# Designing a minibinder against a Chryseobacterium TlpA family protein disulfide reductase

Target sequence: MKQTMKLNTFLILGFIFFQNFIFAKEKKLNSNDVNSELVSSLTGDDLIFVNEKREKIALSDLKGKVVFVNFWATWCRPCVEEMASINELKKKFKDKDIVFVMLNIEADLEKAKKFMVQRKLDLPVYVAGKTVSPDLFKNVVPTTLIYNKEGQLEGNIQGMMDFNDPKIYEAIKQLLEK

Starting binder, 65 residues: ELAEVLARMSTKFLRELYRRVRAYMDEVSGRVGYLPPEIWYLYILLKRELLRRRRRAARGGRPAA

Predicted structure:
Amino acid sequence: MKQTMKLNTFLILGFIFFQNFIFAKEKKLNSNDVNSELVSSLTGDDLIFVNEKREKIALSDLKGKVVFVNFWATWCRPCVEEMASINELKKKFKDKDIVFVMLNIEADLEKAKKFMVQRKLDLPVYVAGKTVSPDLFKNVVPTTLIYNKEGQLEGNIQGMMDFNDPKIYEAIKQLLEK
Amino acid sequence: ELAEVLARMSTKFLRELYRRVRAYMDEVSGRVGYLPPEIWYLYILLKRELLRRRRRAARGGRPAA
Repeated sequence: MKQTMKLNTFLILGFIFFQNFIFAKEKKLNSNDVNSELVSSLTGDDLIFVNEKREKIALSDLKGKVVFVNFWATWCRPCVEEMASINELKKKFKDKDIVFVMLNIEADLEKAKKFMVQRKLDLPVYVAGKTVSPDLFKNVVPTTLIYNKEGQLEGNIQGMMDFNDPKIYEAIKQLLEK
Repeated sequence: ELAEVLARMSTKFLRELYRRVRAYMDEVSGRVGYLPPEIWYLYILLKRELLRRRRRAARGGRPAA
């Protein structure tokens, strides 16, 4: 019986083709553009994080690890709604080469830490050590950036996602295995 | 499963699918406020398969230089 595989595959492909059917003649990339993007070395462009101890950590200092960066604010209800799923994801990767960076855009580490404690979330809080490029963060919260172990951007996820979905675990597991 | 399905598809089809998935992630999910986990998973698998094929082509189809 292959009901589950067939259904999930059809839903994914159908959704993508349906979207493209509605948006005919979008700006298209040729095969060279796709190849360039596949090997892009976009490394997060001097992302600097400040941890709870006020230590500066550059994204480049984290090569060798998958880096999960979540932009959030205490006033952002969708951000809060996905945090439980992020916390569960973090538990699944305990002792693995992955770093979670809950980057508070209000730039208030003490407030951000209290917020996590109050909600019983074991999520490490950070603030930005310098302005983040608009190419990476378009002032939409939540936004999640996921970098592979080589410091290359693998996901720029604008909006909520259920990070406790088994497919997310599988995707990150594959990034860890590179 | 999905990775095996992608491995059986033509490179031309995979490139087009990759382009469409990227467009959705870059231009749609932010406006909707949600990205389905299936879409990001598909993106990761597409990228891996296309890179795998590129590496195999470079190794096995190397022109005289």

All structures and binding outcomes here are computed predictions, not experimental measurements.

## The inner face of the binder's third helix

The first design, I44F+R54L, comes out ahead in the prediction and becomes the parent sequence. The binder's Ile44 lies against target Glu154 and Ala171, whereas Phe44 covers Ala171, Gln174 and Leu175, a largely nonpolar patch that plausibly suits a ring. Leu54 rests on target Asn35, which Arg54 only grazes. Neither mutation can be credited alone.

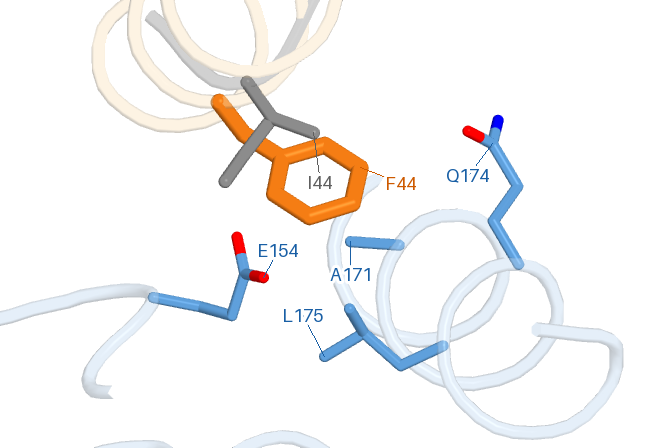
I44F beside target Glu154, Ala171, Gln174 and Leu175, with the old side chain gray, the new one orange and target residues blue. These views use one predicted model apiece and draw its polar contacts as dashes; the text goes by what most predictions agree on, which may be fewer bonds.

W40F is computed to be favorable and is carried forward. The smaller ring keeps contact with target Gly155, Ile157, Met161 and Ile168 but gives up Ile146 and Ala171. Lost contacts do not explain a gain, though phenylalanine may fit this hydrophobic pocket with less crowding.

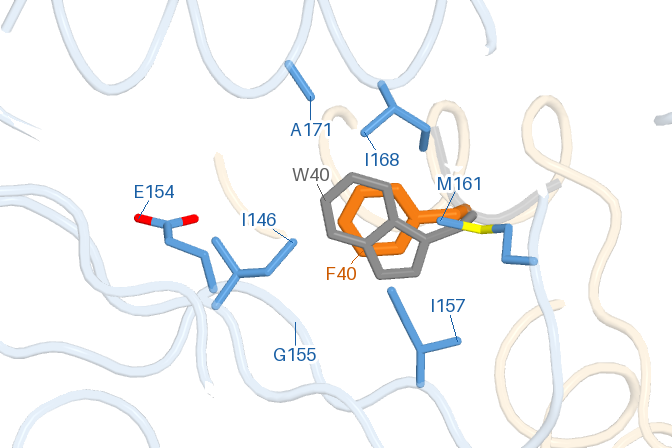
W40F among target Ile146, Gly155, Ile157, Met161, Ile168 and Ala171.

## The first helix, the loop and nearby positions

A3R leaves the prediction essentially unchanged and is not kept. Neither alanine nor arginine at this first-helix position touches the target consistently.

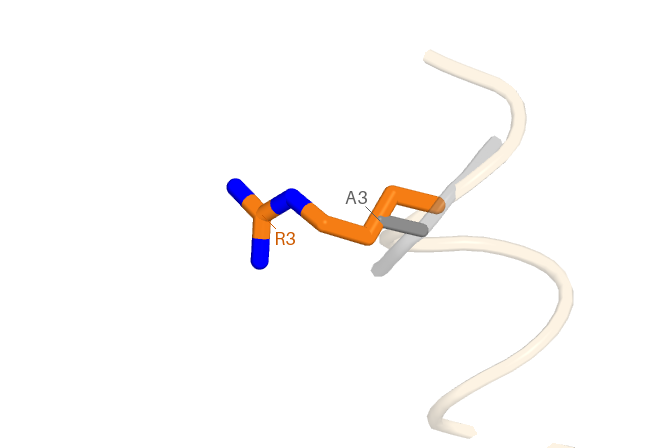
A3R, with no target residue close enough to draw.

Y34P falls behind the parent sequence in the prediction. In the loop before the binder's third helix, Tyr34 lies across target Met160 and Met161, while proline reaches only Met160. Neighboring Gly33 also loses its backbone hydrogen bond to Met160. Proline's constrained backbone may seat the loop less well in this parent.

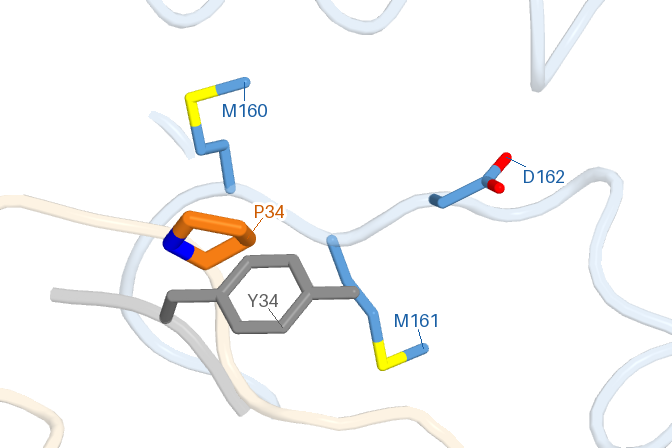
Y34P near target Met160, Met161 and Asp162.

E38D is computed to be neutral and is set aside. Early in the third helix, Glu38 touches target Ile12 and Lys167 and sits near the like charge of Asp165. The shorter aspartate retains only Lys167, so reduced repulsion may offset reduced packing.

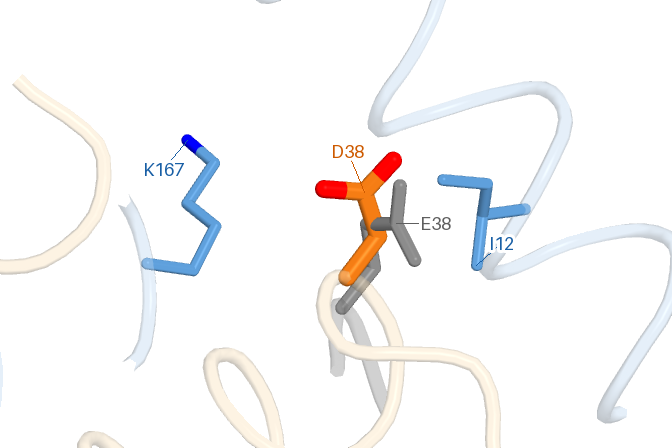
E38D with target Ile12 and Lys167.

The prediction for L35F is unfavorable. Like leucine, phenylalanine at this loop position touches target Ile157 and makes a backbone hydrogen bond to Met160. It also reaches Met161, but the binder's Phe40 loses both Met161 and Gly155. The two rigid rings may be competing for room.

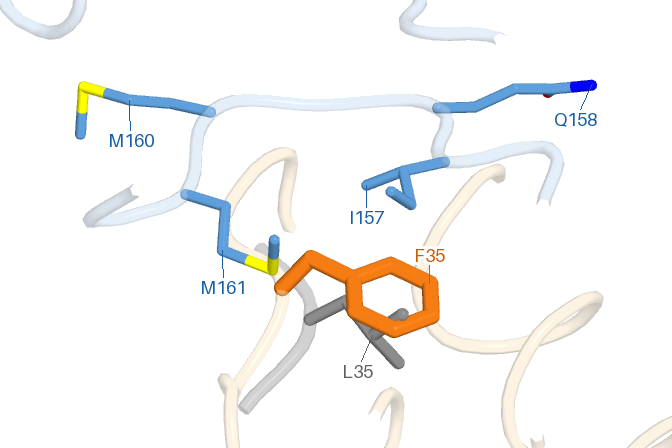
L35F beside target Ile157, Gln158, Met160 and Met161.

G33S+F40Y comes out far behind, with no reliable binding pose predicted. In the parent sequence, Gly33 hydrogen-bonds to the backbone of target Met160 and Phe40 occupies the hydrophobic pocket. Serine could restrict the loop, or tyrosine could bury a hydroxyl without a partner, but this pair cannot distinguish the two.

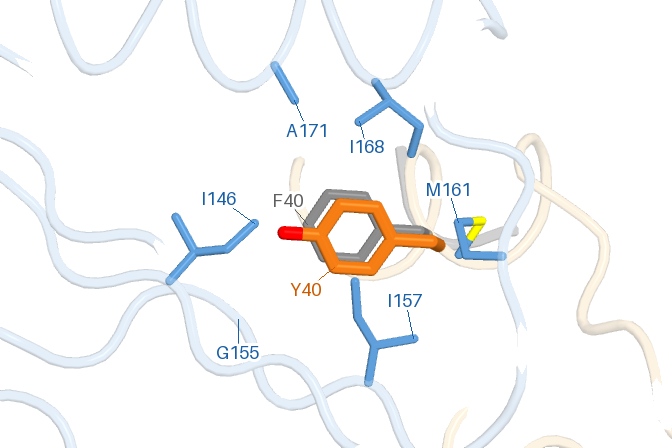
F40Y at the pocket lined by target Ile146, Gly155, Ile157, Met161, Ile168 and Ala171.

R19L+G33E is also computed to be unfavorable. On the second helix, Arg19 hydrogen-bonds to the backbone of target Leu29; leucine loses that bond, still touches Leu29 and adds Val34. Glu33 preserves the backbone bond to target Met160. The cost could come from the lost polar contact or from giving up glycine's flexibility.

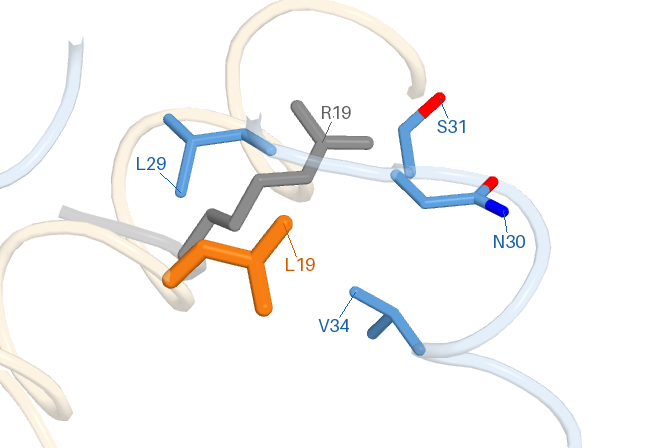
R19L near target Leu29, Asn30, Ser31 and Val34.

## The loop and the target's phenylalanine-rich helix

K12R+L35M+L42K comes out ahead in the prediction and becomes the new parent sequence. Position 12 makes no lasting target contact with either residue. Met35 keeps leucine's contacts and adds target Met161, perhaps because a flexible chain fits where a ring does not. On the third helix, Leu42 only brushes target Ile16, whereas Lys42 lies along Phe17, Phe18 and Phe21 and hydrogen-bonds to the Phe17 backbone. Lysine suits such a site because it has a long hydrocarbon stem and a polar tip.

The pose also shifts, bringing the binder's Leu2, Val5 and Leu6 onto target Phe17, Leu13 and Phe18, respectively. The gain belongs to the three mutations as a group.

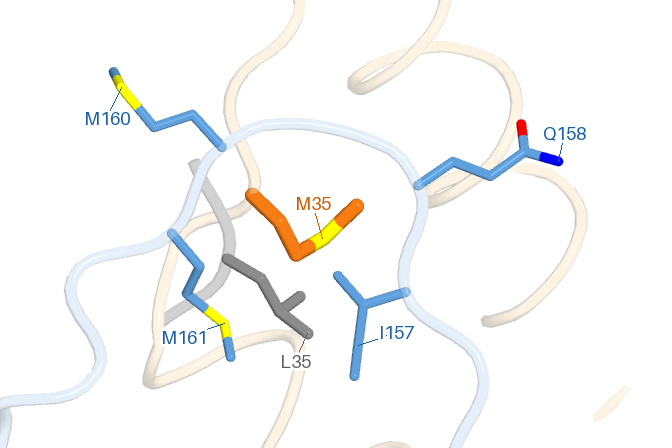
L35M beside target Ile157, Gln158, Met160 and Met161.

L2Q+Y24F+G33R lands behind this parent in the prediction. Leu2 rests on target Phe17, but the polar Gln2 merely skims Leu11, and the binder's Val5, Leu6 and Arg8 lose their contacts too. On the second helix, Phe24 meets target Phe18 and Ile22 in place of tyrosine's partner, Phe21. Arg33 keeps the backbone bond to target Met160. Loosening of the first helix is a plausible cause, although no mutation is isolated.

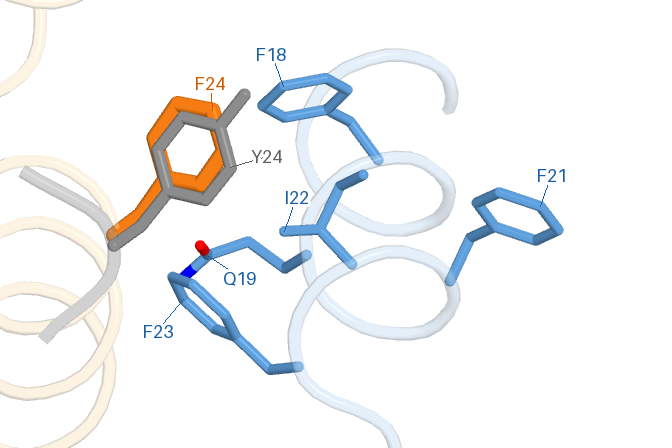
Y24F among target Phe18, Gln19, Phe21, Ile22 and Phe23.

## The rim of the interface

S29Y makes no clear difference to the prediction and is not adopted. Near the end of the second helix, Ser29 hardly reaches target Gln158, while tyrosine spreads over Val140, Gln158 and Gly159. Elsewhere, the binder's Arg48 trades a hydrogen bond to target Gln174 for a salt bridge with Glu154. Covering more surface evidently need not help.

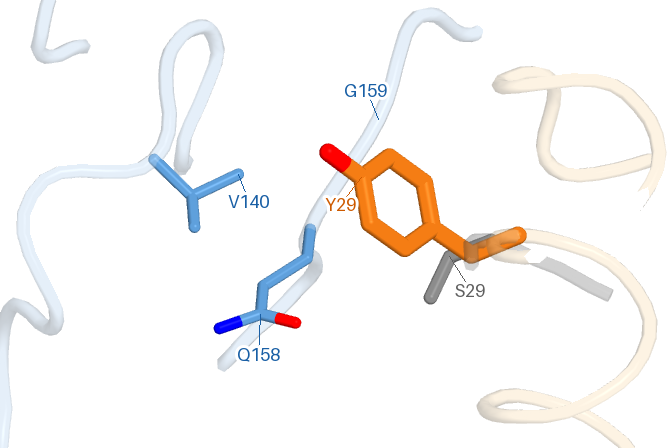
S29Y with target Val140, Gln158 and Gly159.

E38D, tried on the current parent sequence, again comes out level and is dropped. Glu38 now has no persistent target contact, and aspartate only grazes target Lys167, so little seems to be at stake.

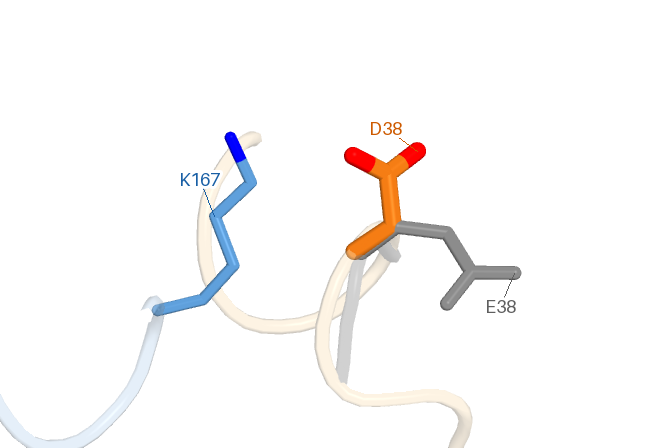
E38D near target Lys167.

E16A+S29A is computed to be neither favorable nor unfavorable, so the parent stands. Ala16 removes a second-helix negative charge close to target Glu26, and Ala29 settles against Gln158. Both changes look sensible chemically but appear to matter little here.

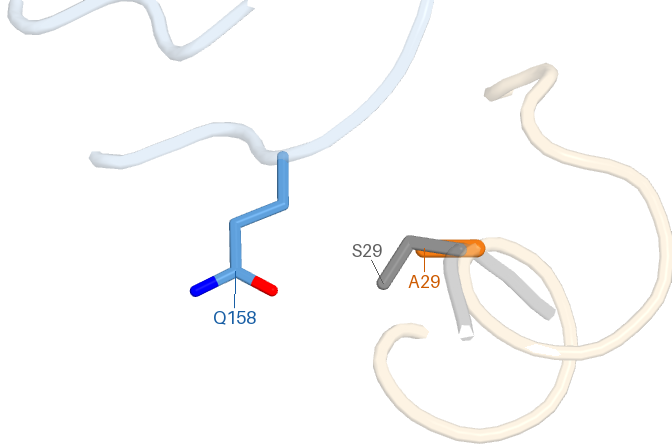
S29A beside target Gln158.

E16A+Y34P+E38D roughly ties with the parent sequence in the prediction and is not retained. Ala16 and Asp38 only brush target Glu26 and Lys167, respectively. Proline again loses target Met161, and Gly33 again loses its bond to Met160, yet the earlier penalty does not appear. The shifted pose or the accompanying mutations may compensate; the contacts do not settle which.

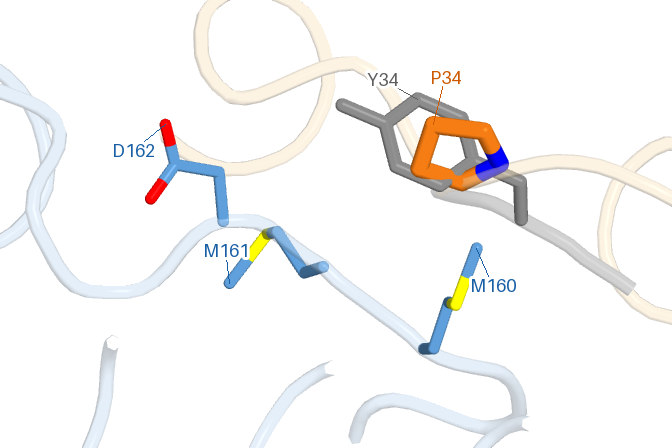
Y34P near target Met160, Met161 and Asp162.

On its own, E16A also comes out even and is left out. Alanine removes the like-charge pairing with target Glu26 and makes no steady contact instead, suggesting that the repulsion is weak, perhaps because water screens it.

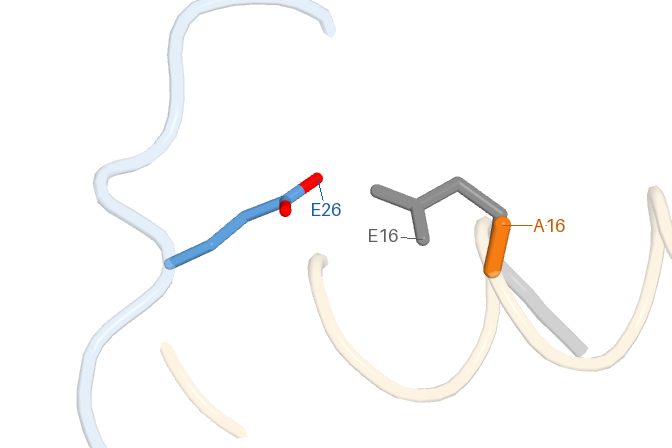
E16A beside target Glu26.

## The patch around target Ala171

F44Y is computed to be strongly unfavorable and yields no trustworthy pose. Phe44 sits against target Ala171, Gln174 and Leu175, and tyrosine differs only by a hydroxyl. That group probably either clashes or sheds its water without finding a hydrogen-bond partner.

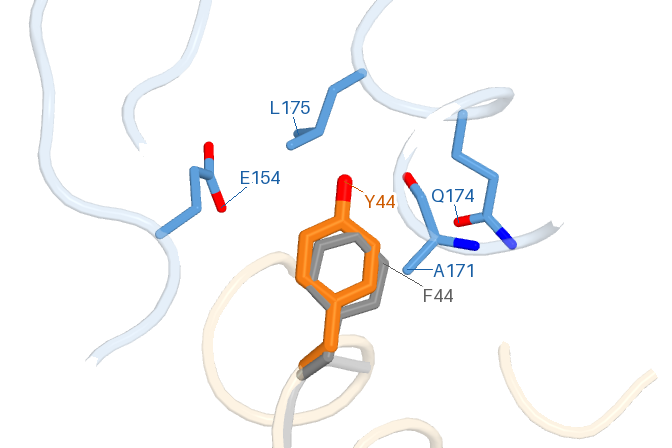
F44Y laid onto the parent's pose, with target Glu154, Ala171, Gln174 and Leu175.

## What this target wants from a binder

The best design carries K12R+L35M+W40F+L42K+I44F+R54L. It comes out far ahead of the starting binder in the prediction, with a confidently modelled interface.

Final sequence: ELAEVLARMSTRFLRELYRRVRAYMDEVSGRVGYMPPEIFYKYFLLKRELLRRLRRAARGGRPAA

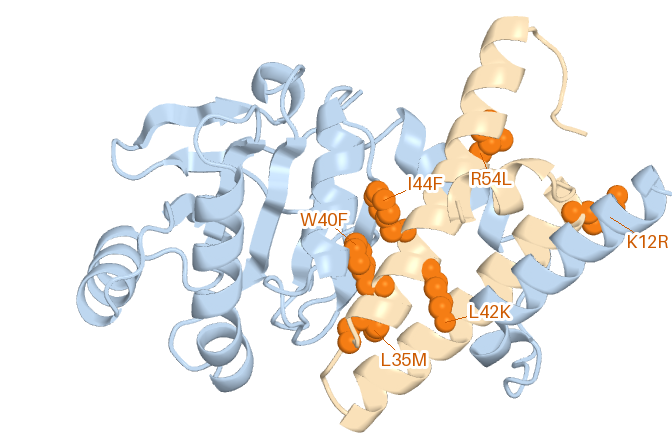
The final complex, with the target pale blue, the binder pale orange and side chains that differ from the start as orange spheres.

The predictions favor phenylalanine at two binder positions: 40, against target Ile146, Ile157, Met161 and Ile168, and 44, against Ala171, Gln174 and Leu175. Tryptophan does less well at 40. Tyrosine is best avoided at both, with direct evidence at 44 and only a paired mutation at 40.

In the binder's loop, the predictions favor Gly33, Tyr34 and a flexible nonpolar residue such as Met35, which together hold target Met160 and Met161. Every design replacing Gly33 falls behind, though each carries other mutations. Phenylalanine at 35 is unfavorable, and proline at 34 is at best neutral.

The favored pose also lays the binder's Leu2, Val5, Leu6 and Lys42 on the target's phenylalanine-rich helix, and Leu51 and Leu54 on target Leu38 and Leu42. These sites appear to suit hydrocarbon surface, though none is tested alone. The mutations tried at binder positions 3, 16, 29 and 38 barely change predicted binding, so a good fit at the hydrophobic sites seems to matter more than extra contacts or charge adjustments at the rim.